# Tuning a minibinder against Csm2, side chain by side chain

The target is the CRISPR system Cms protein Csm2 from Phascolarctobacterium, or possibly one domain of it: MDIIAKAENAIKGIMVKDKFNNNVLLLKTGHIRKFLTSVNLVRDRIEVYKMRSAEPDTLPPDLVAEVKFLKIKLLYLAGREKNIVGPFVEKSGLIEMIDNIGDSTARFTEFAKYVQALGAFHKFYGGKDK

The starting design is an 80-residue minibinder: SRRFLIAGMILFVFGDYGYLDDKDVDDLFDAIRKGDKEAARKLMLDLVDRVKRKLREVDDEDRRALTLRRIREARRAFFS

The predicted pose of the binder on its target:
């Protein structure tokens, strides 16, 4: 519940008014697609790990490294599109959330669900594919 | 609200893997946004069927199993 409200507020918080006073999203799916894909790939690897591991609550070092690399990918995208992706990264709190994952599979799962909610609200509020 | 989260899961998991194109996801979201329950239901069933067909071509057993599980969960949540 809290992460759903947080995701909606983040997307609404990056909307701007056009010259006709309509709310629009400057952020397009193409701006963040590589990040979304990377999160999904890491999630798939973690889900396989959870099914096969005797200690499914704790991520092994190689998966922790992949989670940490998601932060680098996100910061890279924000740097390339500072005026569009920067506000999204700031309002979403994604960097802080990634930093708080550590080796916890539960915290990664919560993070991945938050990313899904961000994607859903982005589409709902008129996000464009390009 | 639950349907929006399921649509986001579809976009996040299936669209980026090439199982669906952007138009398929846009049409589903548009139907949900308009409250057109009949169109949303038909579109969701069409999307599920298309992903299942594309999964027949996937060699990675872990990826196929995970995607099938996610389809069943998404369908169950969407229609419950």

The site is mostly helical. One side offers the target's L36, N40, R43, D44, E47, V48 and R52, a largely polar surface. The other runs from Q116 to F124, mixing small residues with aromatic rings and the long side chain of K123. The binder approaches with helices 1, 2 and 4.

All structures and outcomes here are computed rather than measured, with each mutant judged by its modelled interface. Each is built on the running best and compared with it.

## 1. What happens with Y17→D?

The mutant ranks about the same as the starting design, which remains the running best. The binder's Y17, on helix 1, hydrogen-bonds to the target's N40 and D44 and rests against L41. The short, acidic aspartate keeps no steady contact, so the tyrosine's interactions seem to count for little at this stage.

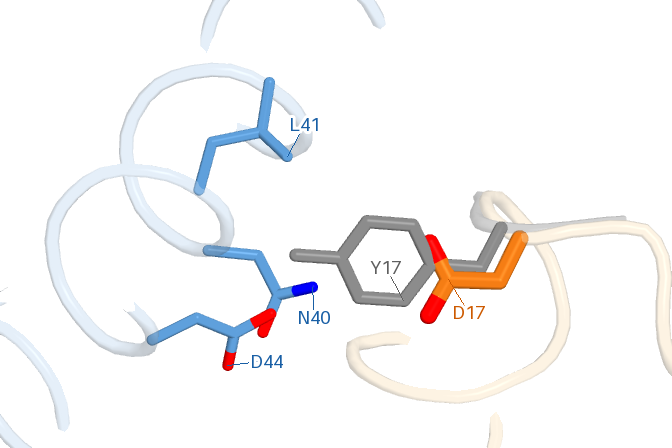
Y17→D beside the target's N40, L41 and D44, with the old side chain in gray, the new one in orange and target residues in blue. Only one of the repeated predictions is pictured each time, with dashes for its possible hydrogen bonds; a bond that most other predictions lack is treated as absent in the text.

## 2. What does R76→E do?

The ranking holds level, and the mutation is dropped. Position 76, on the binder's helix 4, makes no lasting contact with the target as either arginine or glutamate. A charge reversal away from the interface probably has little to act on.

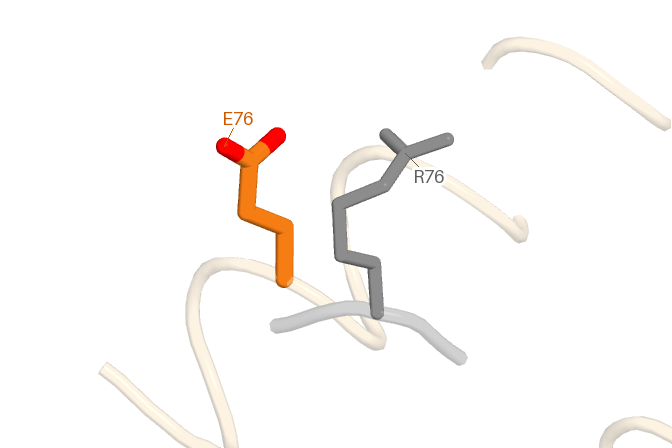
R76→E, with no target residue near enough to be drawn.

## 3. How does D62→L fare?

It ranks neither higher nor lower, so the starting design stays. The binder's D62, on helix 4, lies against the target's V48 and forms a salt bridge with R52. Leucine keeps the V48 contact but cannot pair with a charge. The pose also shifts, bringing the binder's M9 onto the target's A117 and A120 while other helix 1 contacts disappear. These gains and losses may cancel.

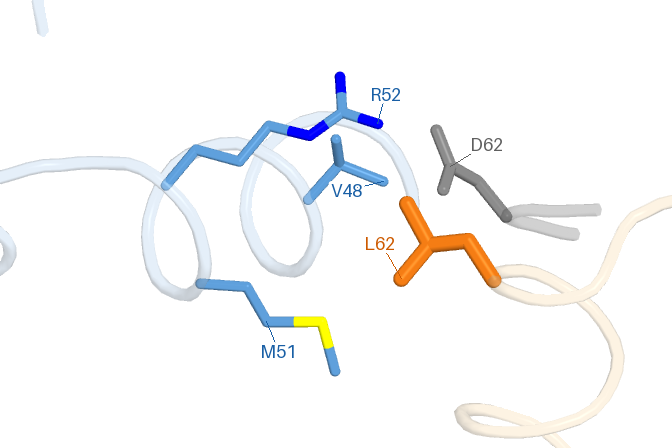
D62→L with the target's V48, M51 and R52.

## 4. What about Y17→W?

This mutant ranks alongside the starting design and is set aside. Tryptophan leans on the target's D44 but lacks tyrosine's hydroxyl, and the hydrogen bonds to N40 and D44 are gone. In this background, neither a small acid nor a larger ring at position 17 moves the result.

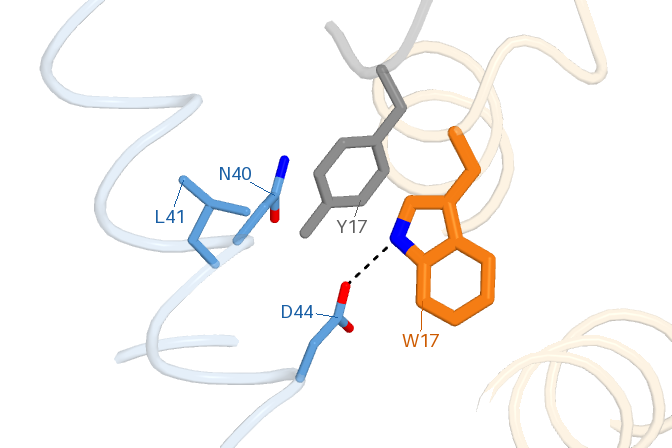
Y17→W with the target's N40, L41 and D44.

## 5. What does V13→Q change?

The mutant ranks far higher and becomes the running best. The binder's V13, on helix 1, only grazes the target's N40, R43 and Q116. Glutamine reaches farther and settles against N40, and a neutral amide plausibly suits this polar pocket better than a short hydrocarbon.

Helix 1 also rearranges its other contacts. The binder's L5 trades the target's I4 and A117 for F121, while the binder's R2 picks up I4 and its M9 picks up A117. Some of the gain may come from this repacking.

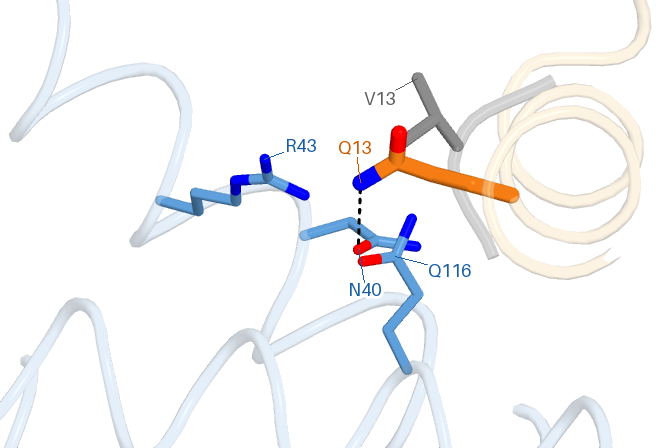
V13→Q with the target's N40, R43 and Q116.

## 6. How do Y17→N and V25→S do together?

The pair ranks far lower, and the V13→Q design stays ahead. In that design, the binder's Y17 sits against the target's N40 and D44, hydrogen-bonding to D44 and the backbone of N40. The binder's V25, on helix 2, lies against the target's K123.

With both replaced, the prediction finds no reliable placement for the binder. Shortening one side chain and making the other polar could loosen both sides of the site, but their effects cannot be separated.

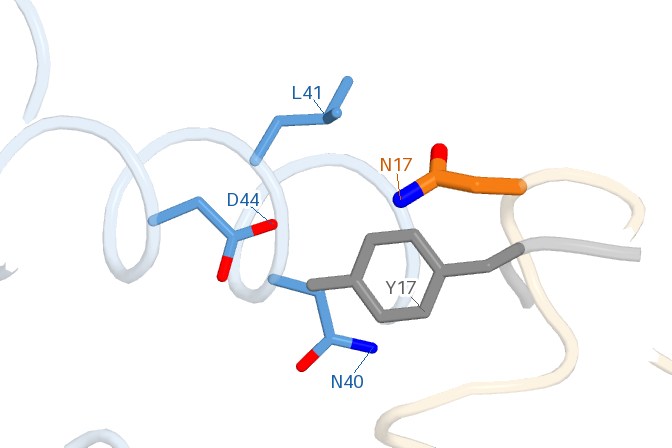
Y17→N with the target's N40, L41 and D44.

## 7. What comes of Y17→S with D22→W?

This double mutant ranks much worse and is discarded. Serine at 17 holds no steady contact with the target. On helix 2, the binder's D22 forms a salt bridge with the target's R33, despite sitting near the like-charged D129. Tryptophan gives up that bridge and lies against the target's T29 and D129.

This mutant and the previous one both remove Y17, so the tyrosine may matter more once Q13 is present. Each carries another mutation, though, which leaves the question open.

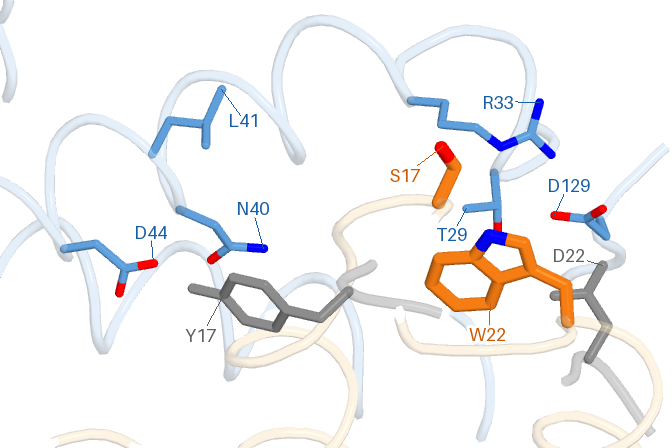
D22→W and Y17→S with the target's T29, R33, N40, L41, D44 and D129.

## 8. What is the effect of I10→M?

The mutant ranks worse, so the binder keeps I10. This helix 1 isoleucine just brushes the target's Q116, and methionine makes no steady contact. Such a small difference at the interface does not explain the drop. Isoleucine might help hold the binder's own helices in place, but that is conjecture.

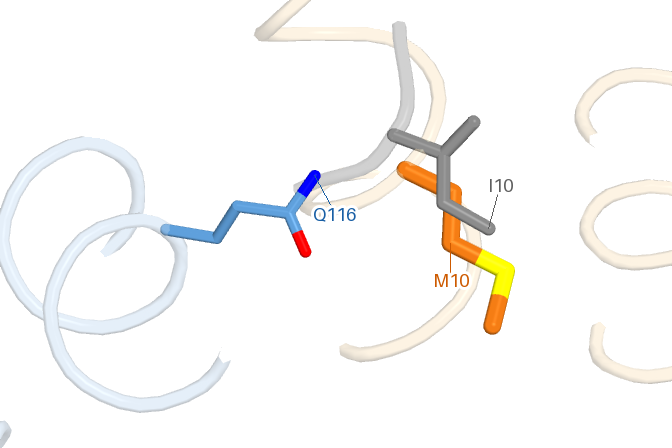
I10→M with the target's Q116.

## 9. Where does F12→L land?

It ranks about even with the running best and is not kept. The binder's F12, on helix 1, spans the target's L36, G119 and K123. Leucine retains only G119, while the binder's M9 gains contact with the target's I4. Glycine has no side chain, which leaves room for a hydrophobic group, and leucine apparently fills that room well enough.

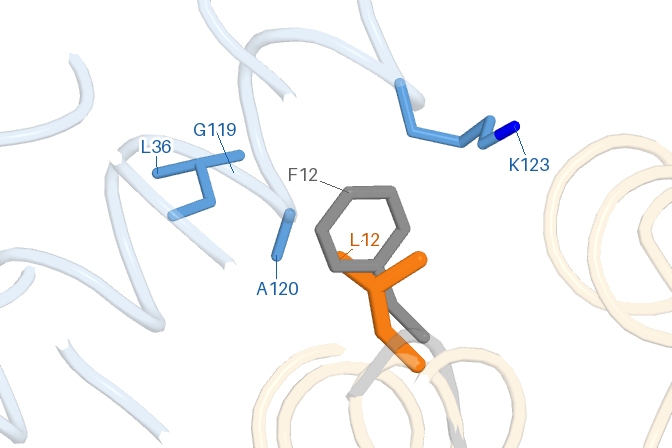
F12→L with the target's L36, G119, A120 and K123.

## 10. And F29→I?

The mutant ranks far lower, and F29 stays. From the binder's helix 2, this ring covers the target's A120, K123 and F124. Isoleucine reaches only K123, and the binder's M9 also comes away from the target's A117 and A120. New helix 1 contacts elsewhere do not compensate. The patch seems to need a broad, flat side chain, which branched isoleucine cannot supply.

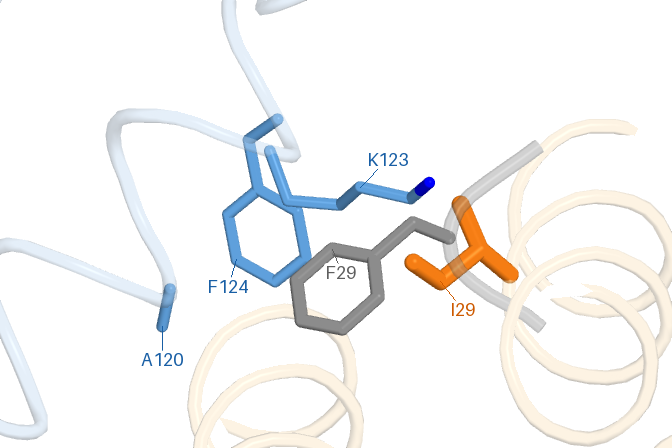
F29→I with the target's A120, K123 and F124.

## 11. How does I10→L combine with F12→W?

The result ranks far worse, leaving the running best unchanged. Leucine at 10 loses the faint contact with the target's Q116. Tryptophan at 12 keeps the target's L36 but not G119 or K123. Helix 2 suffers too, as the binder's V25 leaves the target's K123 and its F29 leaves F124.

The larger ring may crowd the site. However, an earlier change at position 10 ranks worse by itself, so tryptophan cannot take all the blame.

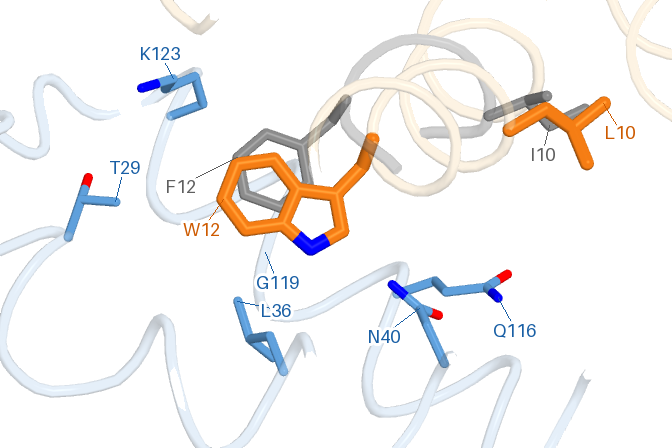
F12→W and I10→L with the target's T29, L36, N40, Q116, G119 and K123.

## 12. What follows from R33→V in the binder?

This mutant ranks much lower and is passed over. The binder's R33, on helix 2, rests on the target's F124 and hydrogen-bonds to the backbone of K123 and F124. Valine still touches F124, but its side chain cannot donate hydrogen bonds. Arginine's long reach to the backbone oxygens probably anchors this edge of the interface.

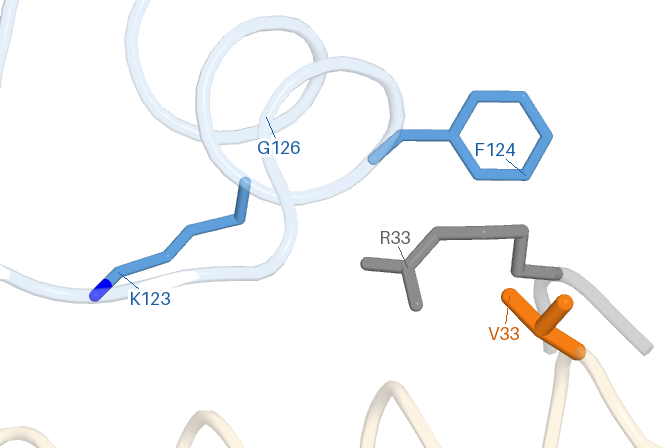
The binder's R33→V with the target's K123, F124 and G126.

## 13. What do G15→I and D16→Q do together?

The double mutant ranks higher and takes over as the running best, with Q13 retained. On helix 1, G15 has no steady target contact, whereas isoleucine lightly touches the target's R33 and K123. The binder's D16 hydrogen-bonds to the target's N40, and glutamine instead lies along the target's R33, L36 and T37.

The binder's D22 also gains a salt bridge with the target's K123, though Y17 and the binder's R33 each lose a backbone hydrogen bond. Fuller packing is a plausible reason for the gain, but neither mutation is tested alone.

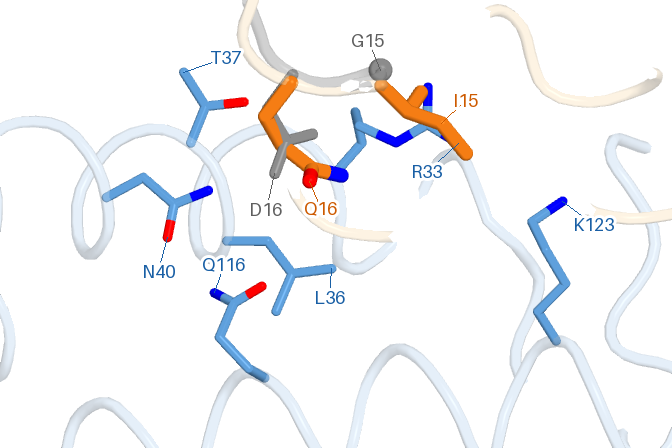
D16→Q and G15→I with the target's R33, L36, T37, N40, Q116 and K123.

## 14. How does Q13→R turn out?

It ranks far worse, so glutamine remains. In the running best, the binder's Q13 hydrogen-bonds to the target's R43. Arginine forms a salt bridge with the target's D44, but it also puts a positive charge against R43, and the pose shifts. Repulsion and extra bulk likely outweigh the new bridge. Taken with the valine result, this suggests that position 13 suits a polar but neutral side chain.

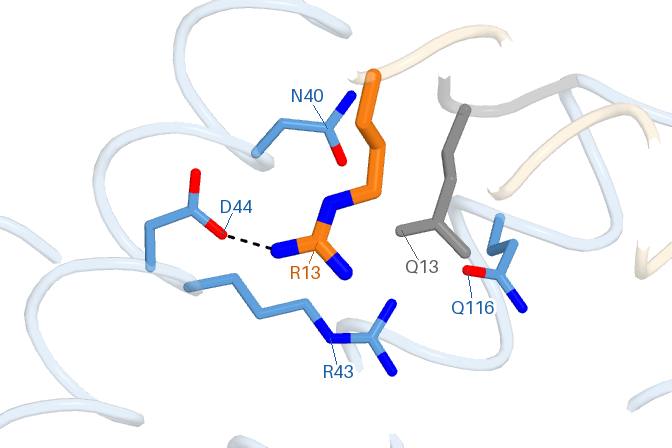
Q13→R with the target's N40, R43, D44 and Q116.

## 15. What difference does M9→V make?

The mutant ranks better and is carried forward as the running best. The binder's M9, on helix 1, touches the target's I4, A117, A120 and F121. Valine lets go of I4 but keeps the rest, and the binder's R2 gains a salt bridge with the target's E8. A compact, less flexible side chain may fit more snugly over these alanines, even with fewer contacts.

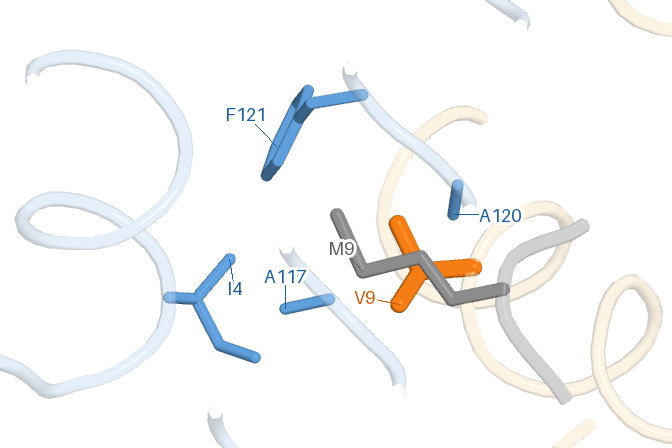
M9→V with the target's I4, A117, A120 and F121.

## 16. What happens with R69→N?

The ranking is essentially unchanged, and R69 stays. This arginine on the binder's helix 4 forms a salt bridge with the target's E47, while asparagine makes no steady contact. The bridge appears to add little, perhaps because water competes for charges at the rim of an interface.

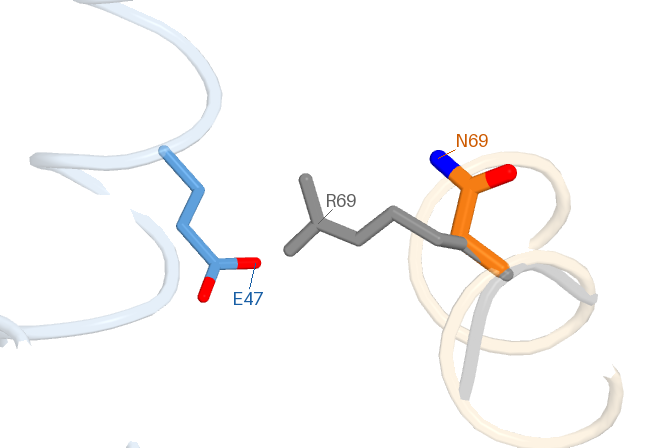
R69→N with the target's E47.

## The resulting design

The overall best carries M9→V, V13→Q, G15→I and D16→Q: SRRFLIAGVILFQFIQYGYLDDKDVDDLFDAIRKGDKEAARKLMLDLVDRVKRKLREVDDEDRRALTLRRIREARRAFFS

It ranks far higher than the starting design and its interface is predicted with confidence, though whether it really binds is unknown.

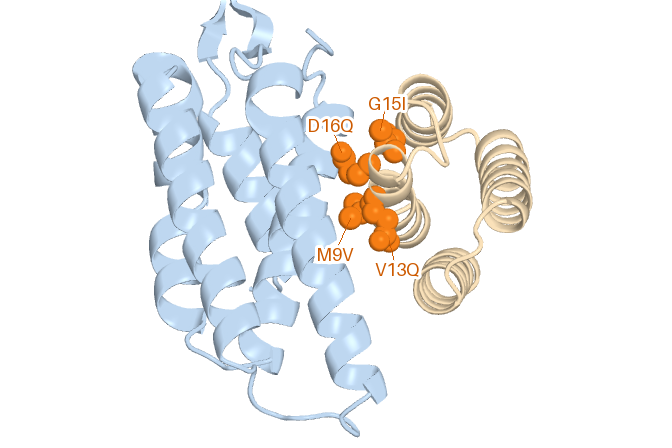
The final complex, with the target in pale blue, the binder in pale orange and the side chains that differ from the start as orange spheres.

## What this target wants from a binder

The predictions favor close hydrophobic packing on the target's A117 to F124 stretch. That means a compact valine at binder position 9, an aromatic ring at 29, and phenylalanine or leucine at 12, over the target's G119. The binder's R33 supports this patch by reaching the target's backbone at F124.

On the polar side, they favor neutral glutamine at binder position 13, next to the target's N40 and R43. I15 and Q16 help as a pair, although Q16 shows no steady contact in the final model. Keeping the binder's I10 is favored, and keeping Y17, D22 and V25 is prudent, though the evidence for those comes only from double mutants.

The changes to avoid are a positive charge at binder position 13, short branched replacements for the binder's F29 or R33, and possibly tryptophan at 12. The helix 4 salt bridges from D62 and R69 can each go with little predicted cost.